Q: What is the target, and where is its site?

A: It is an Actinomycetes protein of the polyketide cyclase/dehydrase and lipid transport family. The site is a largely hydrophobic surface of helices, strands and loops.

Q: The target sequence is: MPPLEELPRIDEHAVTVAAPPGTAWRAVLTMLHTTFAAPAAAAAARVLGCEPATTSGWDRPTVGSTVPGFRIVAAAEPRLLVVAGRHRFSRYGIVVRLEPVDGEPGAGGTRVRLESRGAFPGAHGRLYRLAVVGTGGHALAVRRMLAGVRRAAEQRRS

The starting design, a 66-residue minibinder, is: MKLAKKQYLKTKSFLKKHGYELDPELEKEFEEIVDIADSSDDDGDGGIVAAIWALNNAMVSAALSR

Modelled complex:
């Protein structure tokens, strides 16, 4: 099966969070668990036949750790996290890149970029990408995920 | 109308407008996911977000594979 880099790019969304890269990194990992390990998400993964199907190793996530639908396939904390999965209809991945804003850690914030990639067997990536984006659901979901990263990263005390 | 149902219908309508219809058996499976997601009543919307993401991906993929 081709490496994730060979999957067609779908799109990229970004948010800037008011937190240093290490805090943003933990927020990304928290967001993936909150989003995909929720009971409704696990049920969806089961119906769709996702691999991986279950949560594993998320106490201290590392390469090989899973949530329903995704496995960490690369991690260079705090700058790069790559997760990938498949279900019975397609193969997909998410590349998360984190960059300090203004070049000084802790002085400004972190830009979190979420690049989505995906394809299914027998489909041309351009058509697949246009349809996935054209429905609006992908962008809605990714924007909500990034909002969750911001909330978790900026939340300290009540 | 709850968020997962709204997005499911929007995605289905988009596909139909462009000439793609889903197998009725797949529609039943996707609607089960919608019902589970919209029945989730916690403070976070993580499960709903995951369901919308997964449904959109699966619906498009299934429609194009026909």
């Amino acid at each position: 099966m081709p490496p994730l880099e060979e999957l067609p790019r779908i799109d990229e969304h970004a948010v800037t969070v008011a937190a240093p890269p290490g805090t943003a990194w933990r927020a990304v990992l928290t967001m993936l668990h909150t989003t995909f390990a929720a009971p409704a998400a696990a049920a969806a993964a089961r119906v769709l036949g996702c691999e991986p199907a279950t949560t594993s190793g998320w106490d201290r996530p590392t390469v090989g750790s899973t949530v329903p639908g995704f496995r960490i396939v690369a991690a260079a904390e705090p700058r790069l996290l790559v997760v990938a999965g498949r279900h019975r209809f397609s193969r997909y991945g998410i590349v998360v890149r984190l960059e300090p804003v203004d070049g000084e850690p802790g002085a400004g914030g972190t830009r979190v970029r979420l690049e989505s990639r995906g394809a299914f067997p027998g489909a041309h990536g351009r058509l697949y990408r246009l349809a996935v984006v054209g429905t609006g659901g992908h962008a809605l979901a990714v924007r909500r995920m990034l909002a969750g990263v911001r909330r978790a990263a900026e939340q300290r005390r009540s | 109308m709850k968020l997962a149902k709204k997005q499911y219908l929007k995605t289905k309508s988009f596909l139909k407008k462009h000439g793609y219809e889903l197998d009725p058996e797949l529609e039943k499976e996707f609607e089960e996911i919608v019902d589970i997601a919209d029945s989730s009543d916690d403070d976070g919307d993580g499960g709903i977000v995951a369901a919308i993401w997964a449904l959109n991906n699966a619906m498009v993929s299934a429609a194009l594979s026909r």

What kind of evidence is there?

A: All structures and binding effects here are model predictions, not experimental findings.

Q: Is the binder's Q7F/K10A mutant a predicted upgrade or downgrade?

A: A downgrade. In helix 1, F7 still touches target G137 but loses glutamine's hydrogen bond to the T135 backbone, a plausible cost. K10 only grazed target T135, and A10 makes no lasting contact.

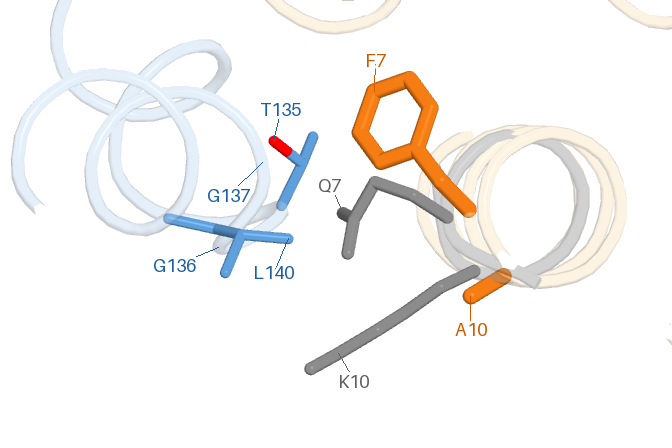
Q7F/K10A near target T135 and G137, with old side chains gray, new ones orange and target residues blue. The close-ups each come from a single predicted structure, whose polar contacts are dashed; the text goes by what most predictions agree on, which may be fewer bonds.

Q: Say whether V49I raises predicted binding.

A: It doesn't; it lowers it. This helix 3 position keeps target A141 and R144 but loses T35 and M145, suggesting that the longer isoleucine fits less well.

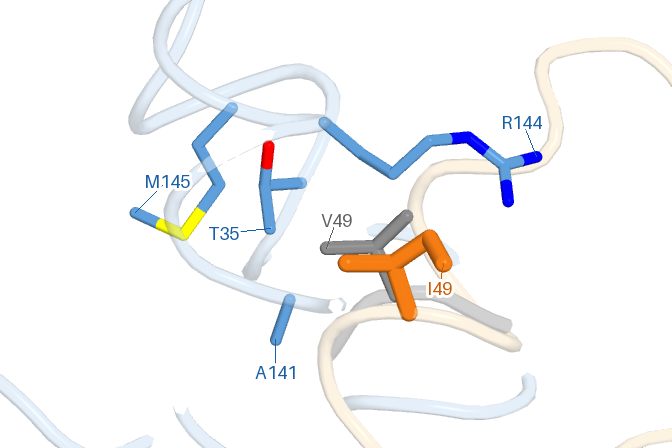
V49I beside target T35, A141, R144 and M145.

Q: Would F14N/F30I/W53N strengthen the modelled grip?

A: No, it weakens it greatly, leaving no reliable pose. F14 lay against target A131, G134 and T135, F30 against L48 and F89, and W53 against F70, Y92 and A141. Stripping an aromatic ring from each helix probably sacrifices too much buried surface.

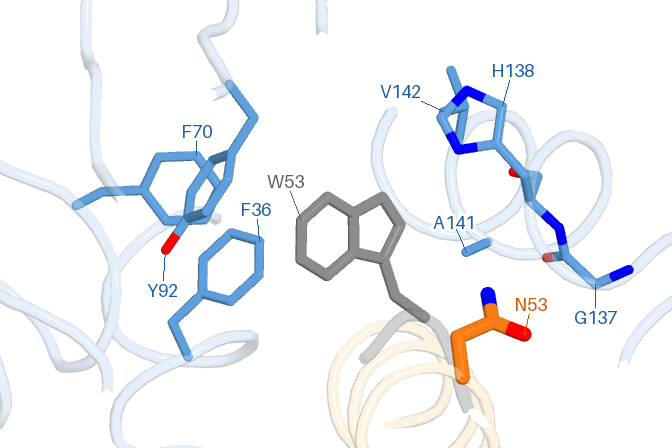
W53N among target F70, Y92 and A141.

Q: Does E32L/N56L make the binder less effective in the predictions?

A: Yes, less effective. N56 hydrogen-bonded to target T135 and the V132 backbone, whereas leucine merely rests on G137 and H138. That loss likely matters more than the change at E32, which only brushed target V47.

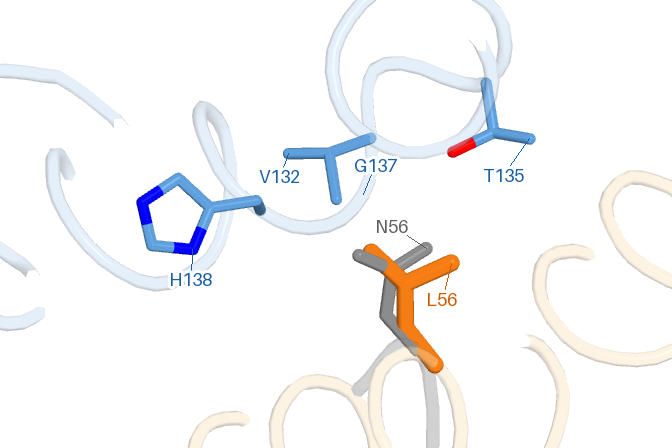
N56L beside target V132, T135, G137 and H138.

Q: Is S61R a predicted gain-of-affinity mutation?

A: No, it reduces affinity. Serine touched target F89; arginine also reaches F120 and P121 and hydrogen-bonds to the F89 and A119 backbones. However, binder F14, F30 and V49 lose contacts, so its bulk may shift the binder.

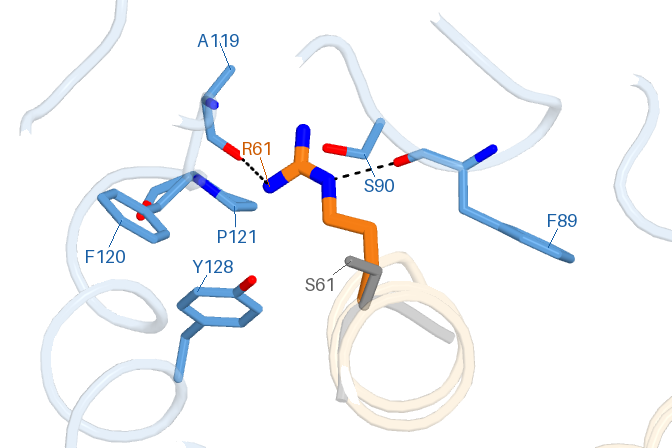
S61R near target F89, A119, F120 and P121.

Q: Would F14W/N57Q be preferred over the parent sequence?

A: Yes, it is predicted to bind better and becomes the parent sequence. W14 keeps phenylalanine's packing on target A131, G134 and T135, and its ring NH allows a hydrogen bond to the G134 backbone. Q57 gives up asparagine's hydrogen bonds to target H87, S90 and Y128 for glancing contacts. Neither mutation is tested alone, so the credit is uncertain.

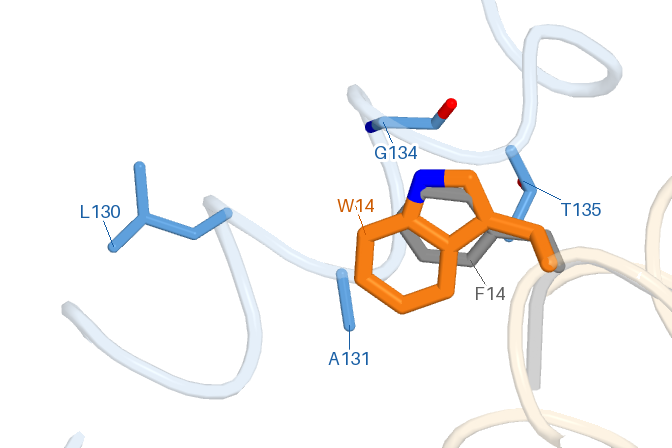
F14W against target A131, G134 and T135.

Q: Is A37F/A58Y an upgrade or a downgrade?

A: A large predicted downgrade, with no dependable placement of the binder. A37 skimmed target A40, and A58 sat against F89. One or both spaces may be too tight for a ring.

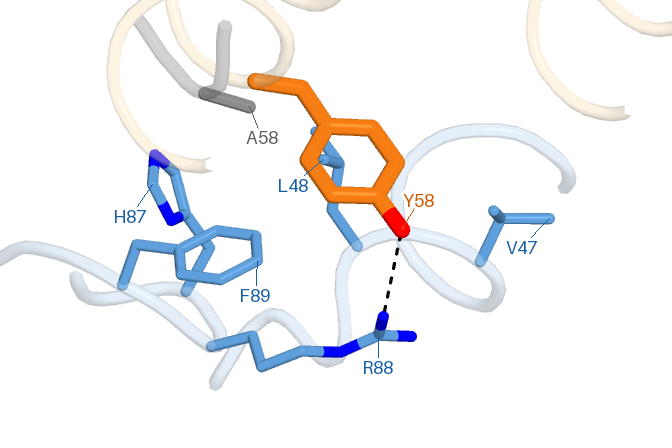
A58Y near target L48, H87 and F89.

Q: Say whether A54F raises binding.

A: It is predicted to, and it joins the parent sequence. Alanine hardly reached target L48 and H87, while phenylalanine nestles among F36, L48, C50, G69, F70 and Y92. This single mutation apparently fills a vacant hydrophobic pocket.

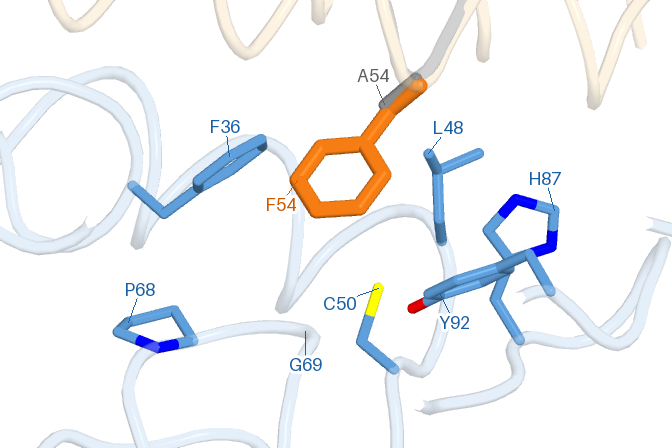
A54F among target F36, L48, C50, G69 and Y92.

Q: Would A50L/S61D strengthen the grip?

A: No, the predicted grip is much weaker. L50 keeps target F36 and A41 but trades T35 for A44. D61 loses the hydrogen bonds that serine makes in this parent to target Y128 and the F89 backbone. Crowding at 50 or a charge beside aromatic rings could be responsible.

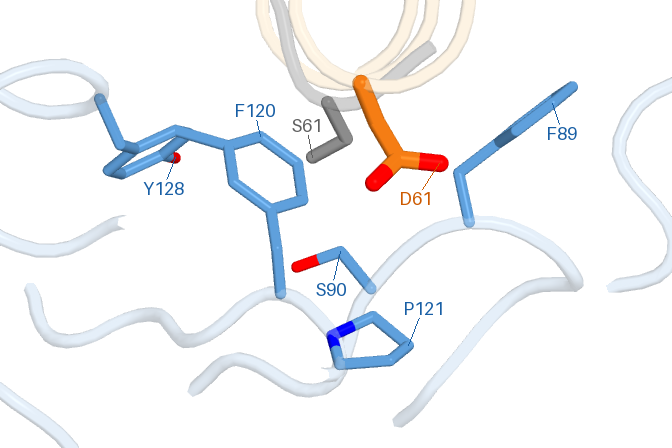
S61D beside target F89, F120 and Y128.

Q: Does I36V/V49T/W53Y make the binder less effective?

A: No, it is predicted to be more effective, and all three mutations carry forward. T49, about valine's size, keeps target T35, A141 and R144 and adds a hydrogen bond to R144. Y53 retains target F36, F70, I94 and A141 but loses Y92, while V36 keeps A40 but loses A43. The new bond may help, though no mutant isolates it.

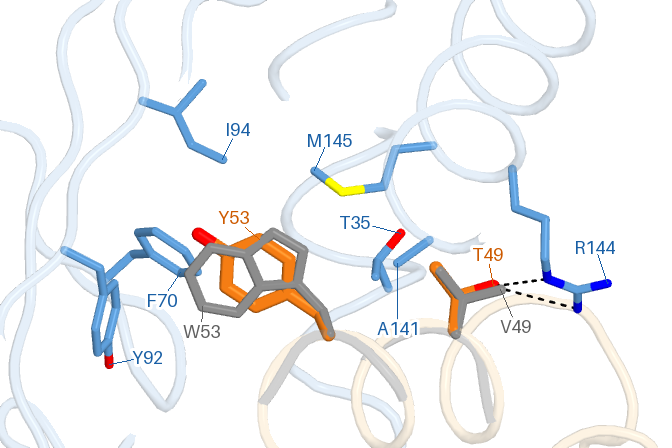
W53Y and V49T near target T35, F70, I94, A141 and R144.

Q: Is D45N a gain-of-affinity mutation?

A: No, predicted affinity is about unchanged, and the parent sequence stays. A backbone hydrogen bond replaces the salt bridge to target R144, so this charge seems dispensable.

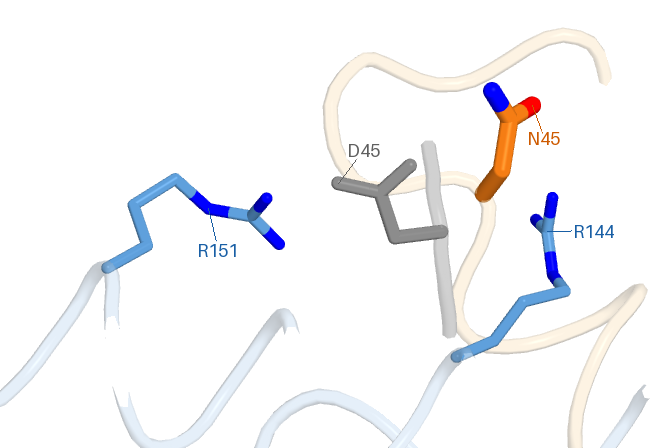
D45N near target R144 and R151.

Q: Would A37S/A62P be preferred over the parent sequence?

A: No, the parent is predicted to bind far better, and the mutant's pose is uncertain. A37 lightly touched target A40, and A62 rested on F89. Proline lacks the backbone NH a helix needs and may distort the end of helix 3, though S37 could contribute.

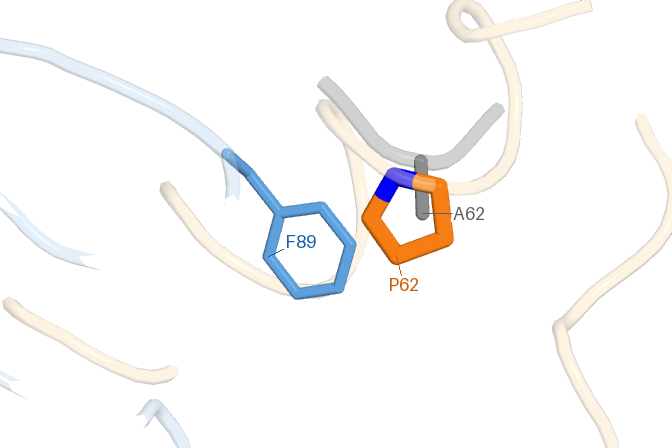
A62P beside target F89.

Q: Is I52W an upgrade or a downgrade?

A: A steep predicted downgrade. Isoleucine fitted against target G137, L140 and A141. Tryptophan touches only L140 and R144, and binder Y53 loses target A141 too. The ring is probably too large to lie close to this target helix.

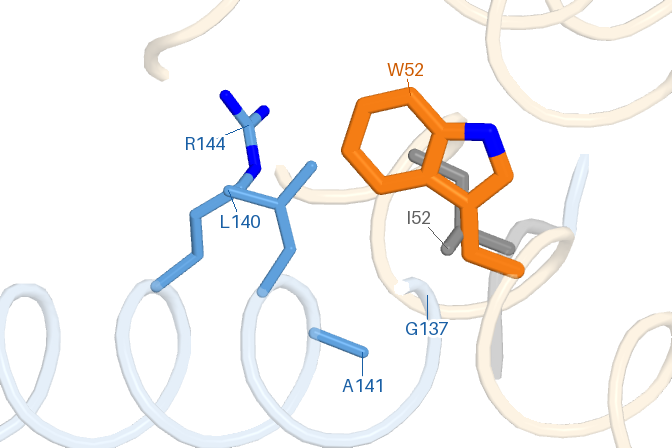
I52W against target G137, L140, A141 and R144.

Q: Say whether L3Q/T49Y raises binding.

A: It doesn't; predicted binding falls. L3 packed against target L140 and R144, while glutamine just grazes L140. Y49 still hydrogen-bonds to target R144 but swaps T35 for L140, and binder D45 loses its salt bridge. As with isoleucine, extra size at 49 may hurt, although Q3 could share the blame.

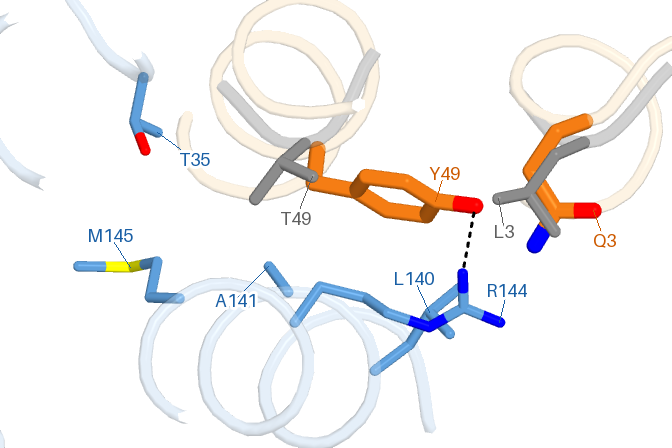
T49Y and L3Q near target T35, L140 and R144.

Q: Would I33L/Q57V/V60I strengthen the grip?

A: No, the modelled grip weakens sharply. L33 keeps target A44 and L48 but loses V47. In this parent, Q57 hydrogen-bonds to target H87 and touches Y92; valine only meets Y128. I60 adds target T135 to Y128, A131 and V132. Losing the polar contact is one possible cause.

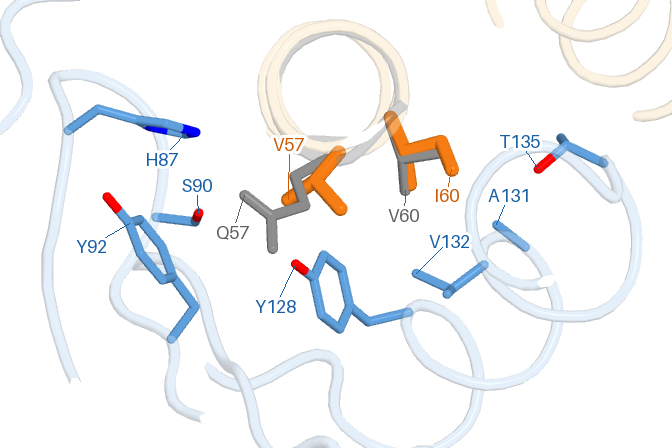
V60I and Q57V near target H87, Y92, Y128 and V132.

Q: Does E29Q make the binder less effective?

A: No, it is predicted to be about equally effective, so it is not kept. The helix 2 salt bridge to target R88 becomes a hydrogen bond, and binder D45's bridge to R144 also disappears. Neither pairing seems essential.

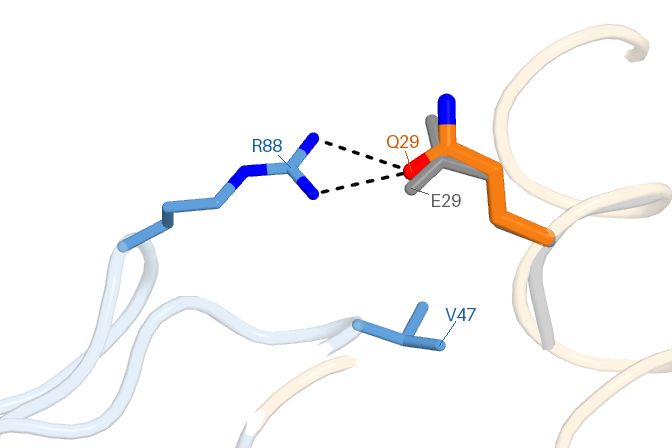
E29Q near target V47 and R88.

Q: Which design is best overall?

A: The F14W/I36V/V49T/W53Y/A54F/N57Q mutant, which has a confidently modelled interface and is predicted to bind far better than the start.

Its sequence is: MKLAKKQYLKTKSWLKKHGYELDPELEKEFEEIVDVADSSDDDGDGGITAAIYFLNQAMVSAALSR

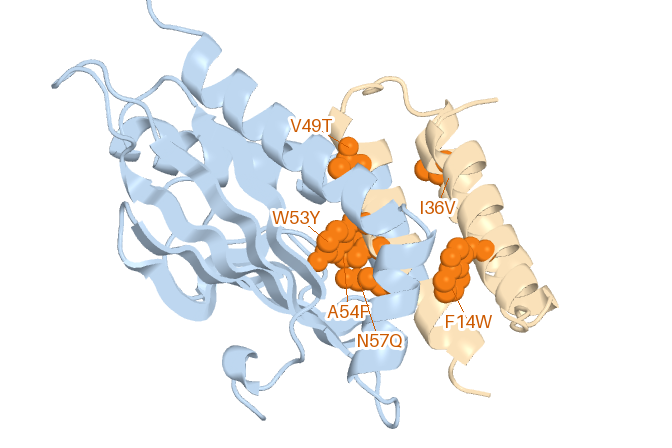
The final complex, with the target pale blue, the binder pale orange and mutated side chains as orange spheres.

Q: What does this target want from a binder?

A: The predictions favor a close-fitting helix 3, with phenylalanine at 54 filling the pocket by target F36, L48 and Y92, an aromatic neighbor at 53 and isoleucine at 52. Helices 1 and 2 add hydrophobic support through binder L3, W14, F30 and I33.

They also favor polar side chains where partners are available: binder Q7 and N56 near target T135, T49 near R144 and Q57 near H87, though these preferences come from combined mutations. Charge at binder 29 or 45 appears optional.

Small residues look best at binder 37, 49, 50, 58, 61 and 62. The predictions discourage added bulk at 49 or 52 and charge at 61 and, less certainly, proline within helix 3 or removal of the aromatic contacts.